# Side chains and backbone at a nanobody interface with an Hpt domain

The binding site on the Hpt domain-containing protein from Treponema sp. posed a mixed chemical problem. Its helices set methionine, valine and leucine among charged and polar residues, while the neighbouring loops presented further charges and a tryptophan. A binder had to cover the nonpolar surface without leaving polar groups stripped of water and short of partners.

Target sequence: MSYYKKAEWIRPSFNSKFTGNENMETFNRTLALEMVGDEAELLQELERSFVYDKIFDIKTLENLEATDKLEAAAYVHSFKGAARQIAAEKAAFSGQKLEDVLRGKAQGDLKELNSEFSSMLSEAIEIIRKDIE

Starting nanobody (VHH) sequence: EVQLVESGGGLVQPGGSLTLSCAASGFTFGDYIMAWYRQAPGKKRELVAAITGDGNAAYMDSVKGRFTISRDNAKNSVYLQMNSLRAEDTAVYYCARLPGFGYGSTWWGQGTLVTVSS

Predicted structure:
Amino acid sequence: MSYYKKAEWIRPSFNSKFTGNENMETFNRTLALEMVGDEAELLQELERSFVYDKIFDIKTLENLEATDKLEAAAYVHSFKGAARQIAAEKAAFSGQKLEDVLRGKAQGDLKELNSEFSSMLSEAIEIIRKDIE
Amino acid sequence: EVQLVESGGGLVQPGGSLTLSCAASGFTFGDYIMAWYRQAPGKKRELVAAITGDGNAAYMDSVKGRFTISRDNAKNSVYLQMNSLRAEDTAVYYCARLPGFGYGSTWWGQGTLVTVSS
Repeated sequence: MSYYKKAEWIRPSFNSKFTGNENMETFNRTLALEMVGDEAELLQELERSFVYDKIFDIKTLENLEATDKLEAAAYVHSFKGAARQIAAEKAAFSGQKLEDVLRGKAQGDLKELNSEFSSMLSEAIEIIRKDIE
Repeated sequence: EVQLVESGGGLVQPGGSLTLSCAASGFTFGDYIMAWYRQAPGKKRELVAAITGDGNAAYMDSVKGRFTISRDNAKNSVYLQMNSLRAEDTAVYYCARLPGFGYGSTWWGQGTLVTVSS
């Protein structure tokens, strides 16, 4: 089974050869603050949106995968994008792997990838909720 | 090359409205948080509003309820609808692309002047 090689959205170092997830965090708050230009109020609003406004439903994803993989990919893309923009790095990486498979760019087990993405999103939400509180 | 081009600034009376537009090119627009900043004479540049790639918006308290930020990812454009304008809203307004996944610094447009005056 070939594994993903797309890494452009993973937090790069000065060495752009990083292609794995060894240094990824569930929530990289330092990077998240940098990504919003050190605007702490904006980060807080994005945290609230990520935790409370955007709800991932794995059953919705599974139904889309059974009927229209491109719509499933769009569903995943939306949650992956939200994770990326708040530096939920593990969730963003997991979402990219899943999206690539759904778009035919890579091979992978959808059941495993769906579960991984759901789990990484849930872990990010738990940590970010504590940062809000 | 990254380009951000603002338009829509002008002279308006208190209580009036303006719509600012920003056309973006040279990057994957939907991947970035886009923002409007403003700089009044003698003041630091300050955040006005920002919007994520999937449409979640945030506003500074001074503009909440009066300004609406929006984006159209198909047109690579971000907008600022400004209603109920006040003299203190007078500033040069800048479209900005926030840094994103650690790929450098905020990228700024050239600015568009909004003057709210009788």

Residues were numbered sequentially along each chain, without an antibody numbering scheme. All structures were computed, so every effect on binding is a prediction rather than a measurement. Each mutant was built on the best design so far and compared with it.

## CDR2 and CDR3 beside the target's Gln85 and Met35

With the G53K swap in CDR2, affinity for the target was predicted to decrease. The binder's Gly53 had only grazed the target's Gln85, and the lysine mutant could not be placed reliably on the target. A long, charged side chain may have been hard to accommodate there, or the loop may have needed glycine's flexibility. The starting design was retained.

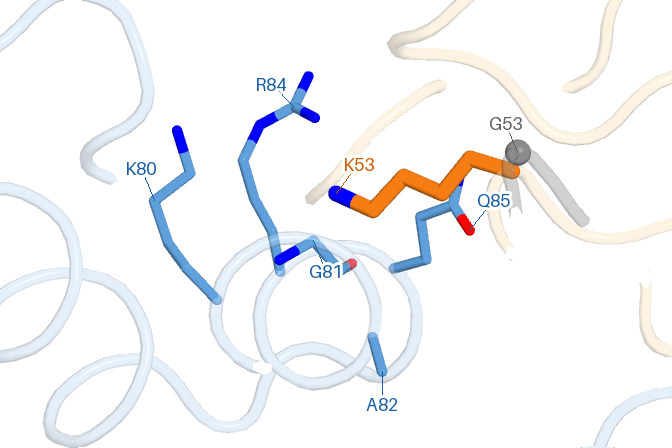
The G53K mutant laid onto the earlier pose, with the old residue in gray, the new side chain in orange and target residues, including Lys80, Arg84 and Gln85, in blue. Dashes in these pictures mark polar contacts in a single prediction; only those that persist from model to model count as bonds in the text.

Once G100I was introduced into CDR3, the nanobody became a weaker binder in the model. Its Gly100 had made marginal contact with the target's Met35. Isoleucine might have seemed a good partner for methionine, but no dependable binding geometry emerged, perhaps because a branched side chain restricted the loop's backbone. The swap was dropped.

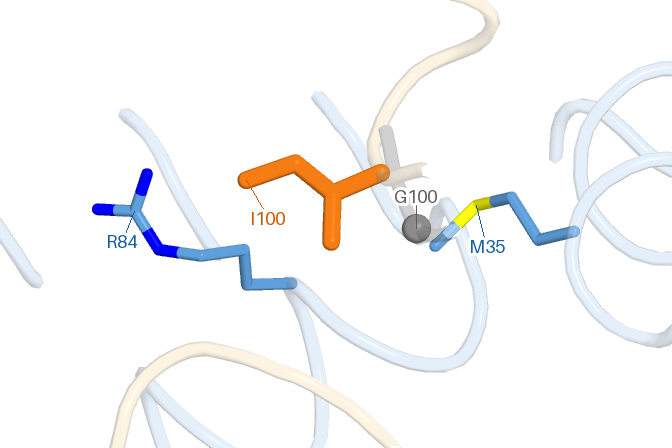
The G100I swap beside the target's Met35 and Arg84.

The predicted affinity of the mutant combining L98D, G100N and Y103F decreased. In the starting CDR3, Leu98 had rested against the target's Val36, while Gly100 and Tyr103 had brushed the target's Met35 and Trp9, respectively. The mutant's placement was uncertain. A carboxylate facing valine was a plausible liability, although the three swaps could not be judged separately, and none was kept.

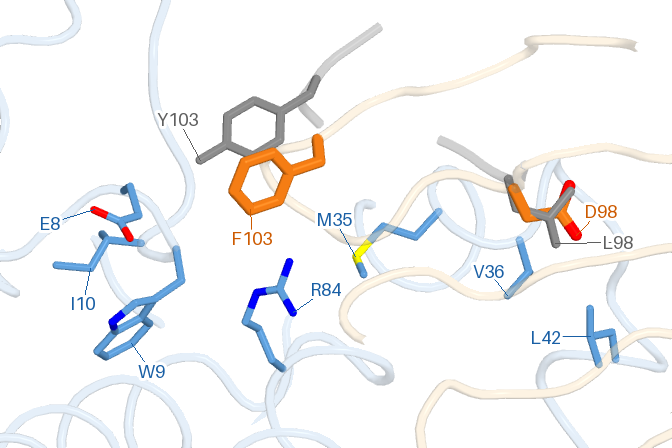
Y103F and L98D laid onto the earlier pose, with target residues including Trp9, Met35 and Val36.

As a variant of the starting design, G100K was a weaker predicted binder and was also discarded. The light touch on the target's Met35 gave way to a complex too uncertain to interpret. Since both a nonpolar and a charged replacement had fared poorly, the binder's position 100 probably depended on glycine's small size or backbone freedom.

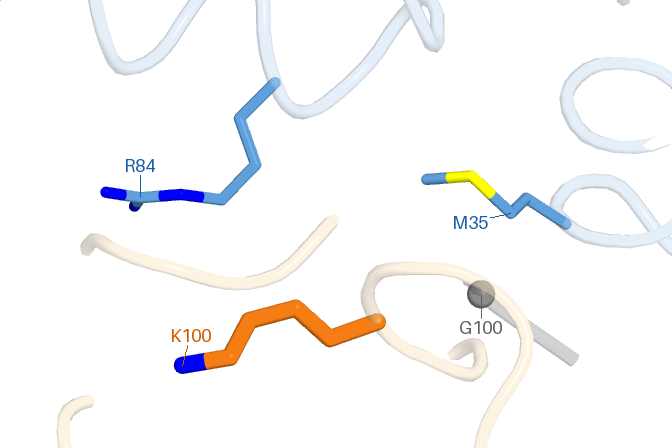
The G100K swap beside the target's Met35 and Arg84.

With F101P in CDR3, affinity was expected to stay about level. The binder's Phe101 had lain against the target's Trp9, Ile10, Arg11, Leu31 and Arg84, whereas proline only skimmed Arg84 in a shifted complex. The contacts did not explain why losing so much aromatic packing cost so little. The starting design remained the best so far.

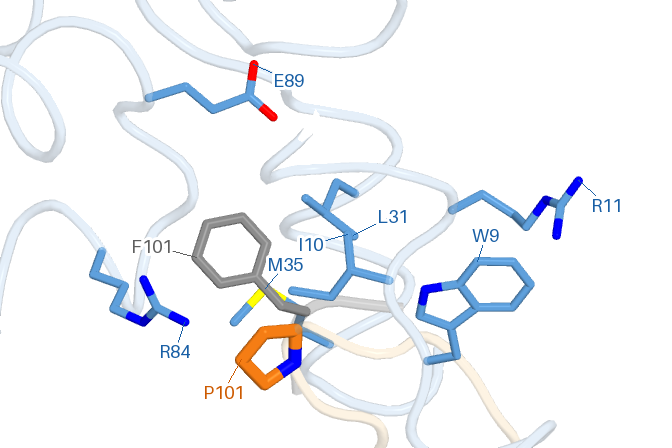
The F101P swap among target residues including Trp9, Ile10, Arg11, Leu31 and Arg84.

## CDR1 and CDR2 against the target's helices

Once D31R was introduced into CDR1, the nanobody was predicted to bind neither more tightly nor more weakly. Its Asp31 had scarcely reached the target's Gln85, and arginine found no lasting partner. The binder moved, and its Asn56 lost a hydrogen bond to the target's Ser49. Tolerance of a charge reversal suggested a peripheral position, and the swap was not carried forward.

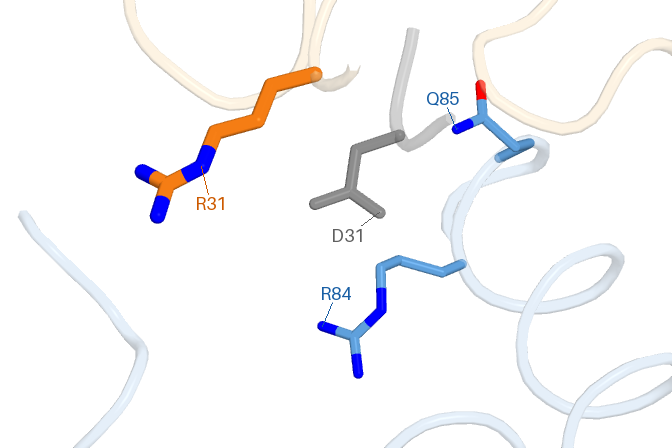
The D31R swap with the target's Arg84 and Gln85.

The I33Y mutant's computed affinity increased. In CDR1, Ile33 had made only glancing contact with the target's Val36, Leu46 and Gln85. Tyrosine packed against the target's Met35, Val36 and Gln85 and hydrogen-bonded to the Gln85 backbone, so its ring and hydroxyl appeared to suit this border between nonpolar and polar surface. As the binder shifted, its Thr52 gained a hydrogen bond to that glutamine and its Phe101 settled against it, although its Asn56 lost the bond to the target's Ser49. This mutant became the best design so far.

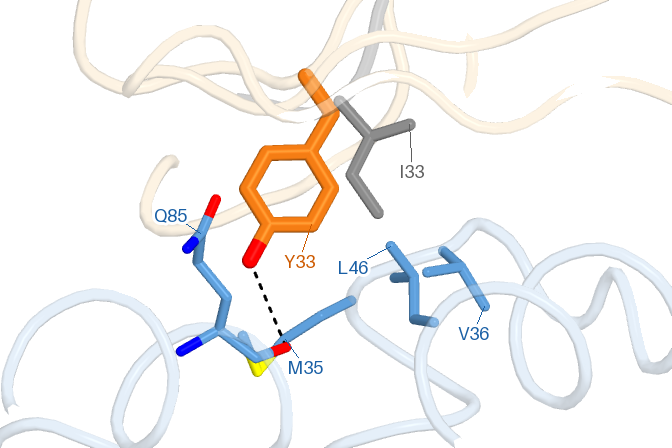
The I33Y swap with the target's Met35, Val36, Leu46 and Gln85.

Added to that design, A58I gave a stronger predicted binder and was kept. In CDR2, Ala58 had reached only the target's Glu45, while isoleucine also met Leu42 and Leu46 on the same helix. Covering these leucines with a larger aliphatic group probably outweighed the accompanying loss of the hydrogen bond between the binder's Tyr33 and the target's Gln85 backbone.

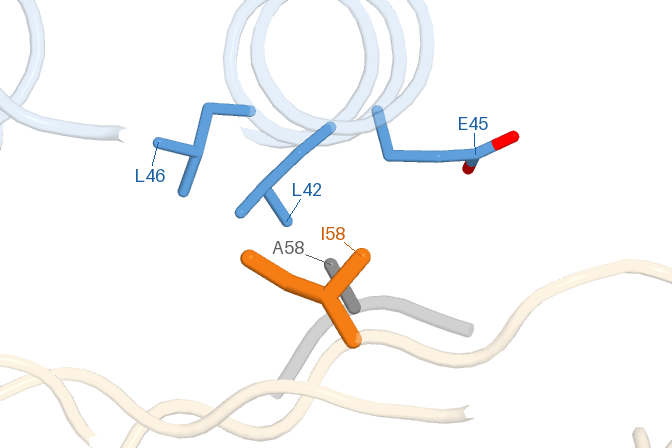
The A58I swap with the target's Leu42, Glu45 and Leu46.

## The binder's loops between the helices and the target's N-terminal segment

With Y33N, N56S and G104A together, affinity was predicted to fall sharply. The binder's Tyr33 had covered the target's Met35 and Val36, and its Asn56 had by then formed a hydrogen bond to the target's Gln85. Gly104 in CDR3 had no regular partner. The mutant adopted no trustworthy orientation and was set aside. Removing the ring from a nonpolar patch may have contributed, but no swap was isolated.

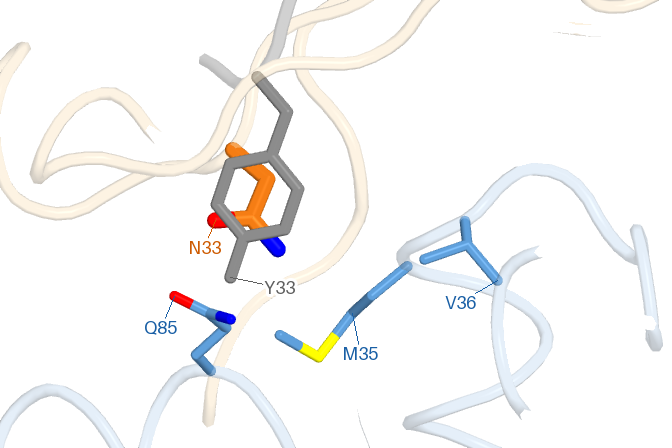
The Y33N swap with the target's Met35, Val36 and Gln85.

Once G104Y alone was introduced, the nanobody became a much weaker binder in the model. Its Gly104 had no persistent target contact to lose, and the mutant could not be positioned with confidence, so the contacts offered no explanation. The design carrying I33Y and A58I was retained.

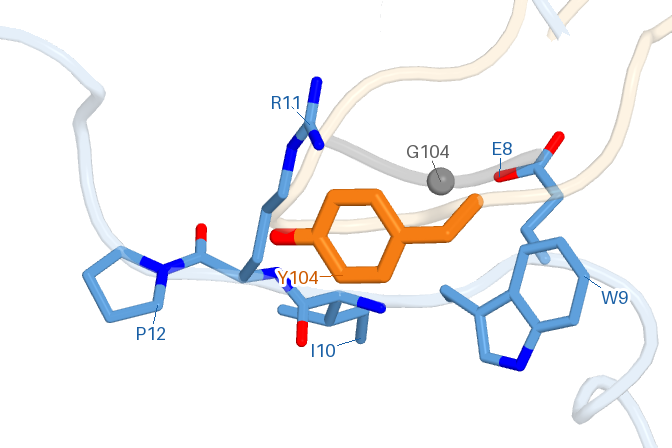
The G104Y mutant laid onto the earlier pose, beside the target's Glu8 through Pro12.

The modelled affinity of the mutant combining F101P, Y103G and S105G decreased greatly. The binder's Phe101 had leaned on the target's Met35, Arg84 and Gln85, of which proline kept only Arg84. Replacing the binder's Tyr103 removed its contact with the target's Pro12, and binder position 105 made no steady contact before or after. The complex shifted and the binder's Tyr33 regained contact with the target's Gln85, which apparently could not offset the loss of two rings and a possibly looser CDR3. None of the swaps was kept.

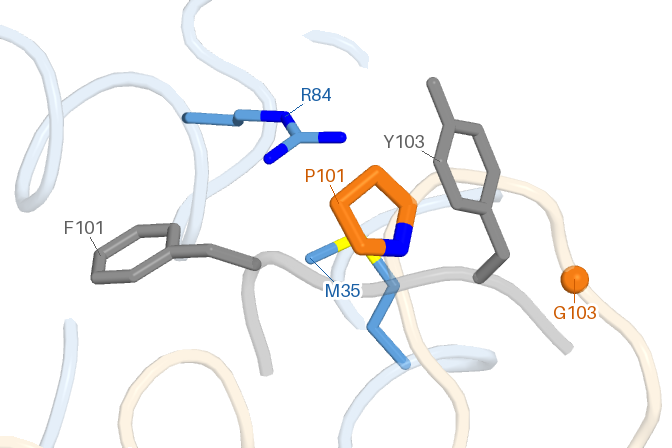
F101P and Y103G, with the old binder laid onto the new pose, near the target's Met35 and Arg84.

As a variant of the best design so far, the combination of Y33I, N56L and G104Y was a stronger predicted binder. Contact with the helices actually thinned. The restored Ile33 merely brushed the target's Val36, Leu46 and Gln85, and the binder's position 56 traded its hydrogen bond to Gln85 for slight contact with the target's Leu46 and Ser49. The target's Gln85 also lost its hydrogen bond with the binder's Thr52 and its packing with the binder's Phe101.

CDR3, however, engaged the target's N-terminal loop. The new Tyr104 lay against the target's Trp9, Ile10 and Arg11 and formed a backbone-to-backbone hydrogen bond with Trp9. The binder's Gly102 paired likewise with the target's Arg11, while its Tyr103 gained a backbone hydrogen bond to that arginine and packed against the target's Glu8. Because G104Y alone had been harmful, any benefit from it seemed to require one or both accompanying swaps, perhaps because a smaller residue 33 let CDR3 settle differently. All three were carried forward.

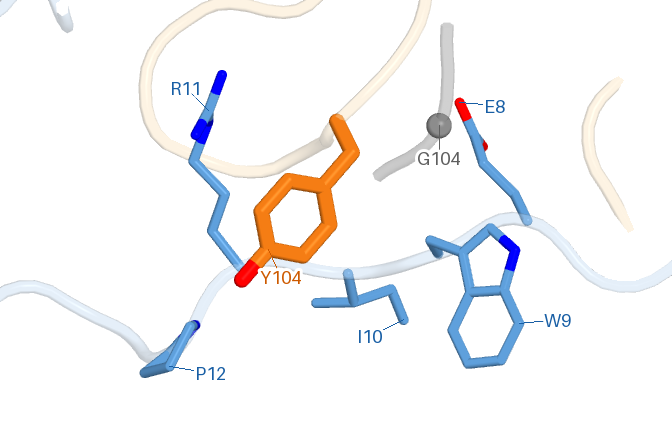
The G104Y swap with the target's Glu8, Trp9, Ile10, Arg11 and Pro12.

## CDR3 and the neighbouring CDR1 position

With W107Y at the base of CDR3, affinity was expected to drop steeply. The binder's Trp107 had rested on the target's Glu8, but tyrosine held no stable contact. The salt bridge from the binder's Arg97 to that glutamate also disappeared, as did the backbone hydrogen bonds from the binder's Gly100 to the target's Arg11 and Met35. The broad indole therefore seemed to support the surrounding polar network, and tryptophan was retained.

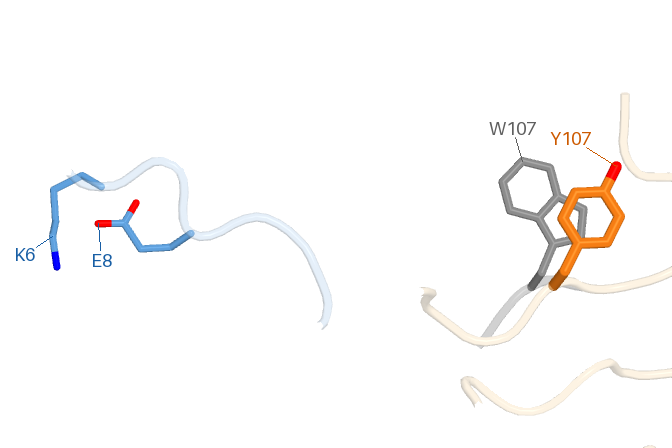
The W107Y swap with the target's Lys6 and Glu8.

Once L98Y, Y104E and S105H were introduced, the nanobody became a far weaker predicted binder. In a shifted complex, its Tyr98 reached beyond the target's Val36 to Met35, Gly37 and Leu42. The binder's His105 met the target's Pro12 and Ser13, where serine had only grazed Glu8. However, the binder's Glu104 kept none of tyrosine's packing or backbone pairing and just skimmed the target's Asn15, and the binder's Arg97 lost its salt bridge. The added contacts apparently could not replace this network, and the mutant was discarded.

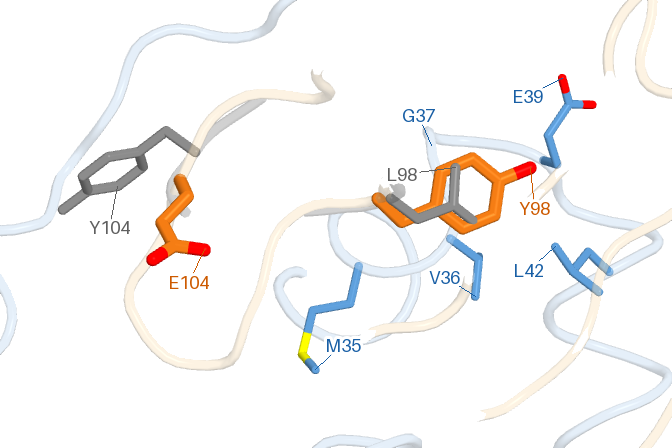
L98Y and Y104E, with the old binder laid onto the new pose, near target residues including Met35, Val36 and Leu42.

The computed affinity of the mutant combining G100P, F101Y and Y104F decreased greatly. The backbone of the binder's Gly100 had hydrogen-bonded to the target's Arg11 and Met35, whereas proline, which is rigid and lacks an amide hydrogen, kept only faint contact with Met35. The binder shifted, and its Tyr101 packed against the target's Leu31, Met35, Arg84 and Glu89, where phenylalanine had been only loosely engaged. Yet its Phe104 had no lasting contact, its Arg97 lost the salt bridge and its Gly102 lost its backbone pairing. Proline was a plausible cause, though not an isolated one, and none of the swaps was kept.

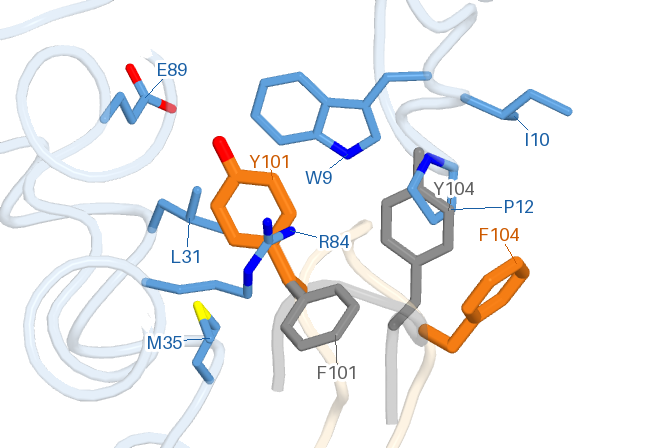
F101Y and Y104F with target residues including Trp9, Leu31, Met35, Arg84 and Glu89.

As a variant of the best design so far, I33F was a much weaker predicted binder and was not adopted. Phenylalanine pressed against the target's Val36, Leu46 and Gln85, which isoleucine had hardly reached. Meanwhile, the binder's Gly100 and Gly102 lost their hydrogen bonds to the target's Arg11, and its Tyr103 left the target's Glu8. A ring at binder position 33 had helped earlier, but seemed to conflict with the arrangement in which CDR3 paired with the target's loop.

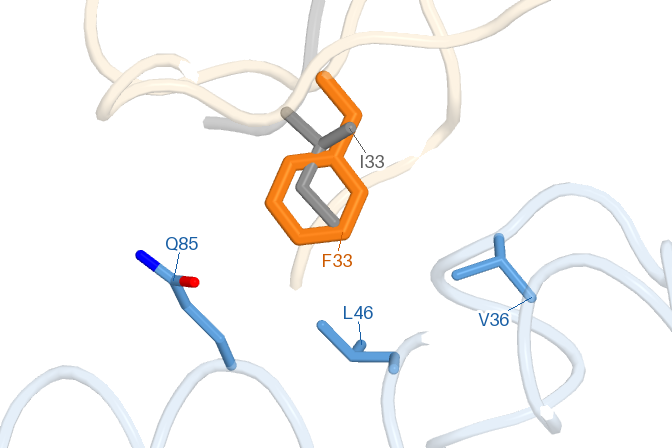
The I33F swap with the target's Val36, Leu46 and Gln85.

## The interface as a whole

The best design overall differed from the start by N56L, A58I and G104Y, and was predicted to bind far better, with a confidently modelled interface.

Final sequence: EVQLVESGGGLVQPGGSLTLSCAASGFTFGDYIMAWYRQAPGKKRELVAAITGDGLAIYMDSVKGRFTISRDNAKNSVYLQMNSLRAEDTAVYYCARLPGFGYYSTWWGQGTLVTVSS

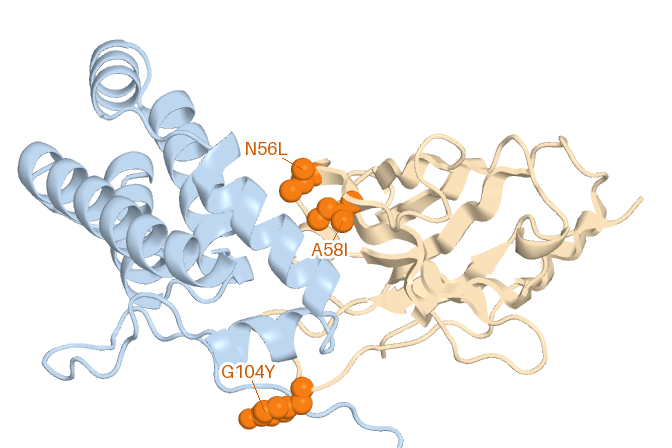
The whole final complex, with the target in pale blue, the binder in pale orange and the side chains that differ from the start as orange spheres.

The predictions favored a binder that combined nonpolar packing on the helices with backbone pairing along the target's N-terminal loop. On the helices, they favored aliphatic side chains: the binder's Leu47, Ala50 and Ile58 around the target's Leu42, and its Leu98 and Pro99 over the target's Met35 to Gly37. Alongside these, the binder's framework Tyr37 hydrogen-bonded to the target's Glu39. Along the target's Glu8 to Arg11, the favored CDR3 had glycines at 100 and 102 and tyrosines at 103 and 104, all making backbone hydrogen bonds, with a positive Arg97 and a bulky Trp107 meeting Glu8.

The predictions disfavored replacing the binder's Gly100, placing lysine at position 53 or shrinking Trp107 to tyrosine. Once CDR3 had paired with the target's loop, they also preferred isoleucine to an aromatic ring at binder position 33. Extra local packing was unfavorable when it came at the expense of that backbone network.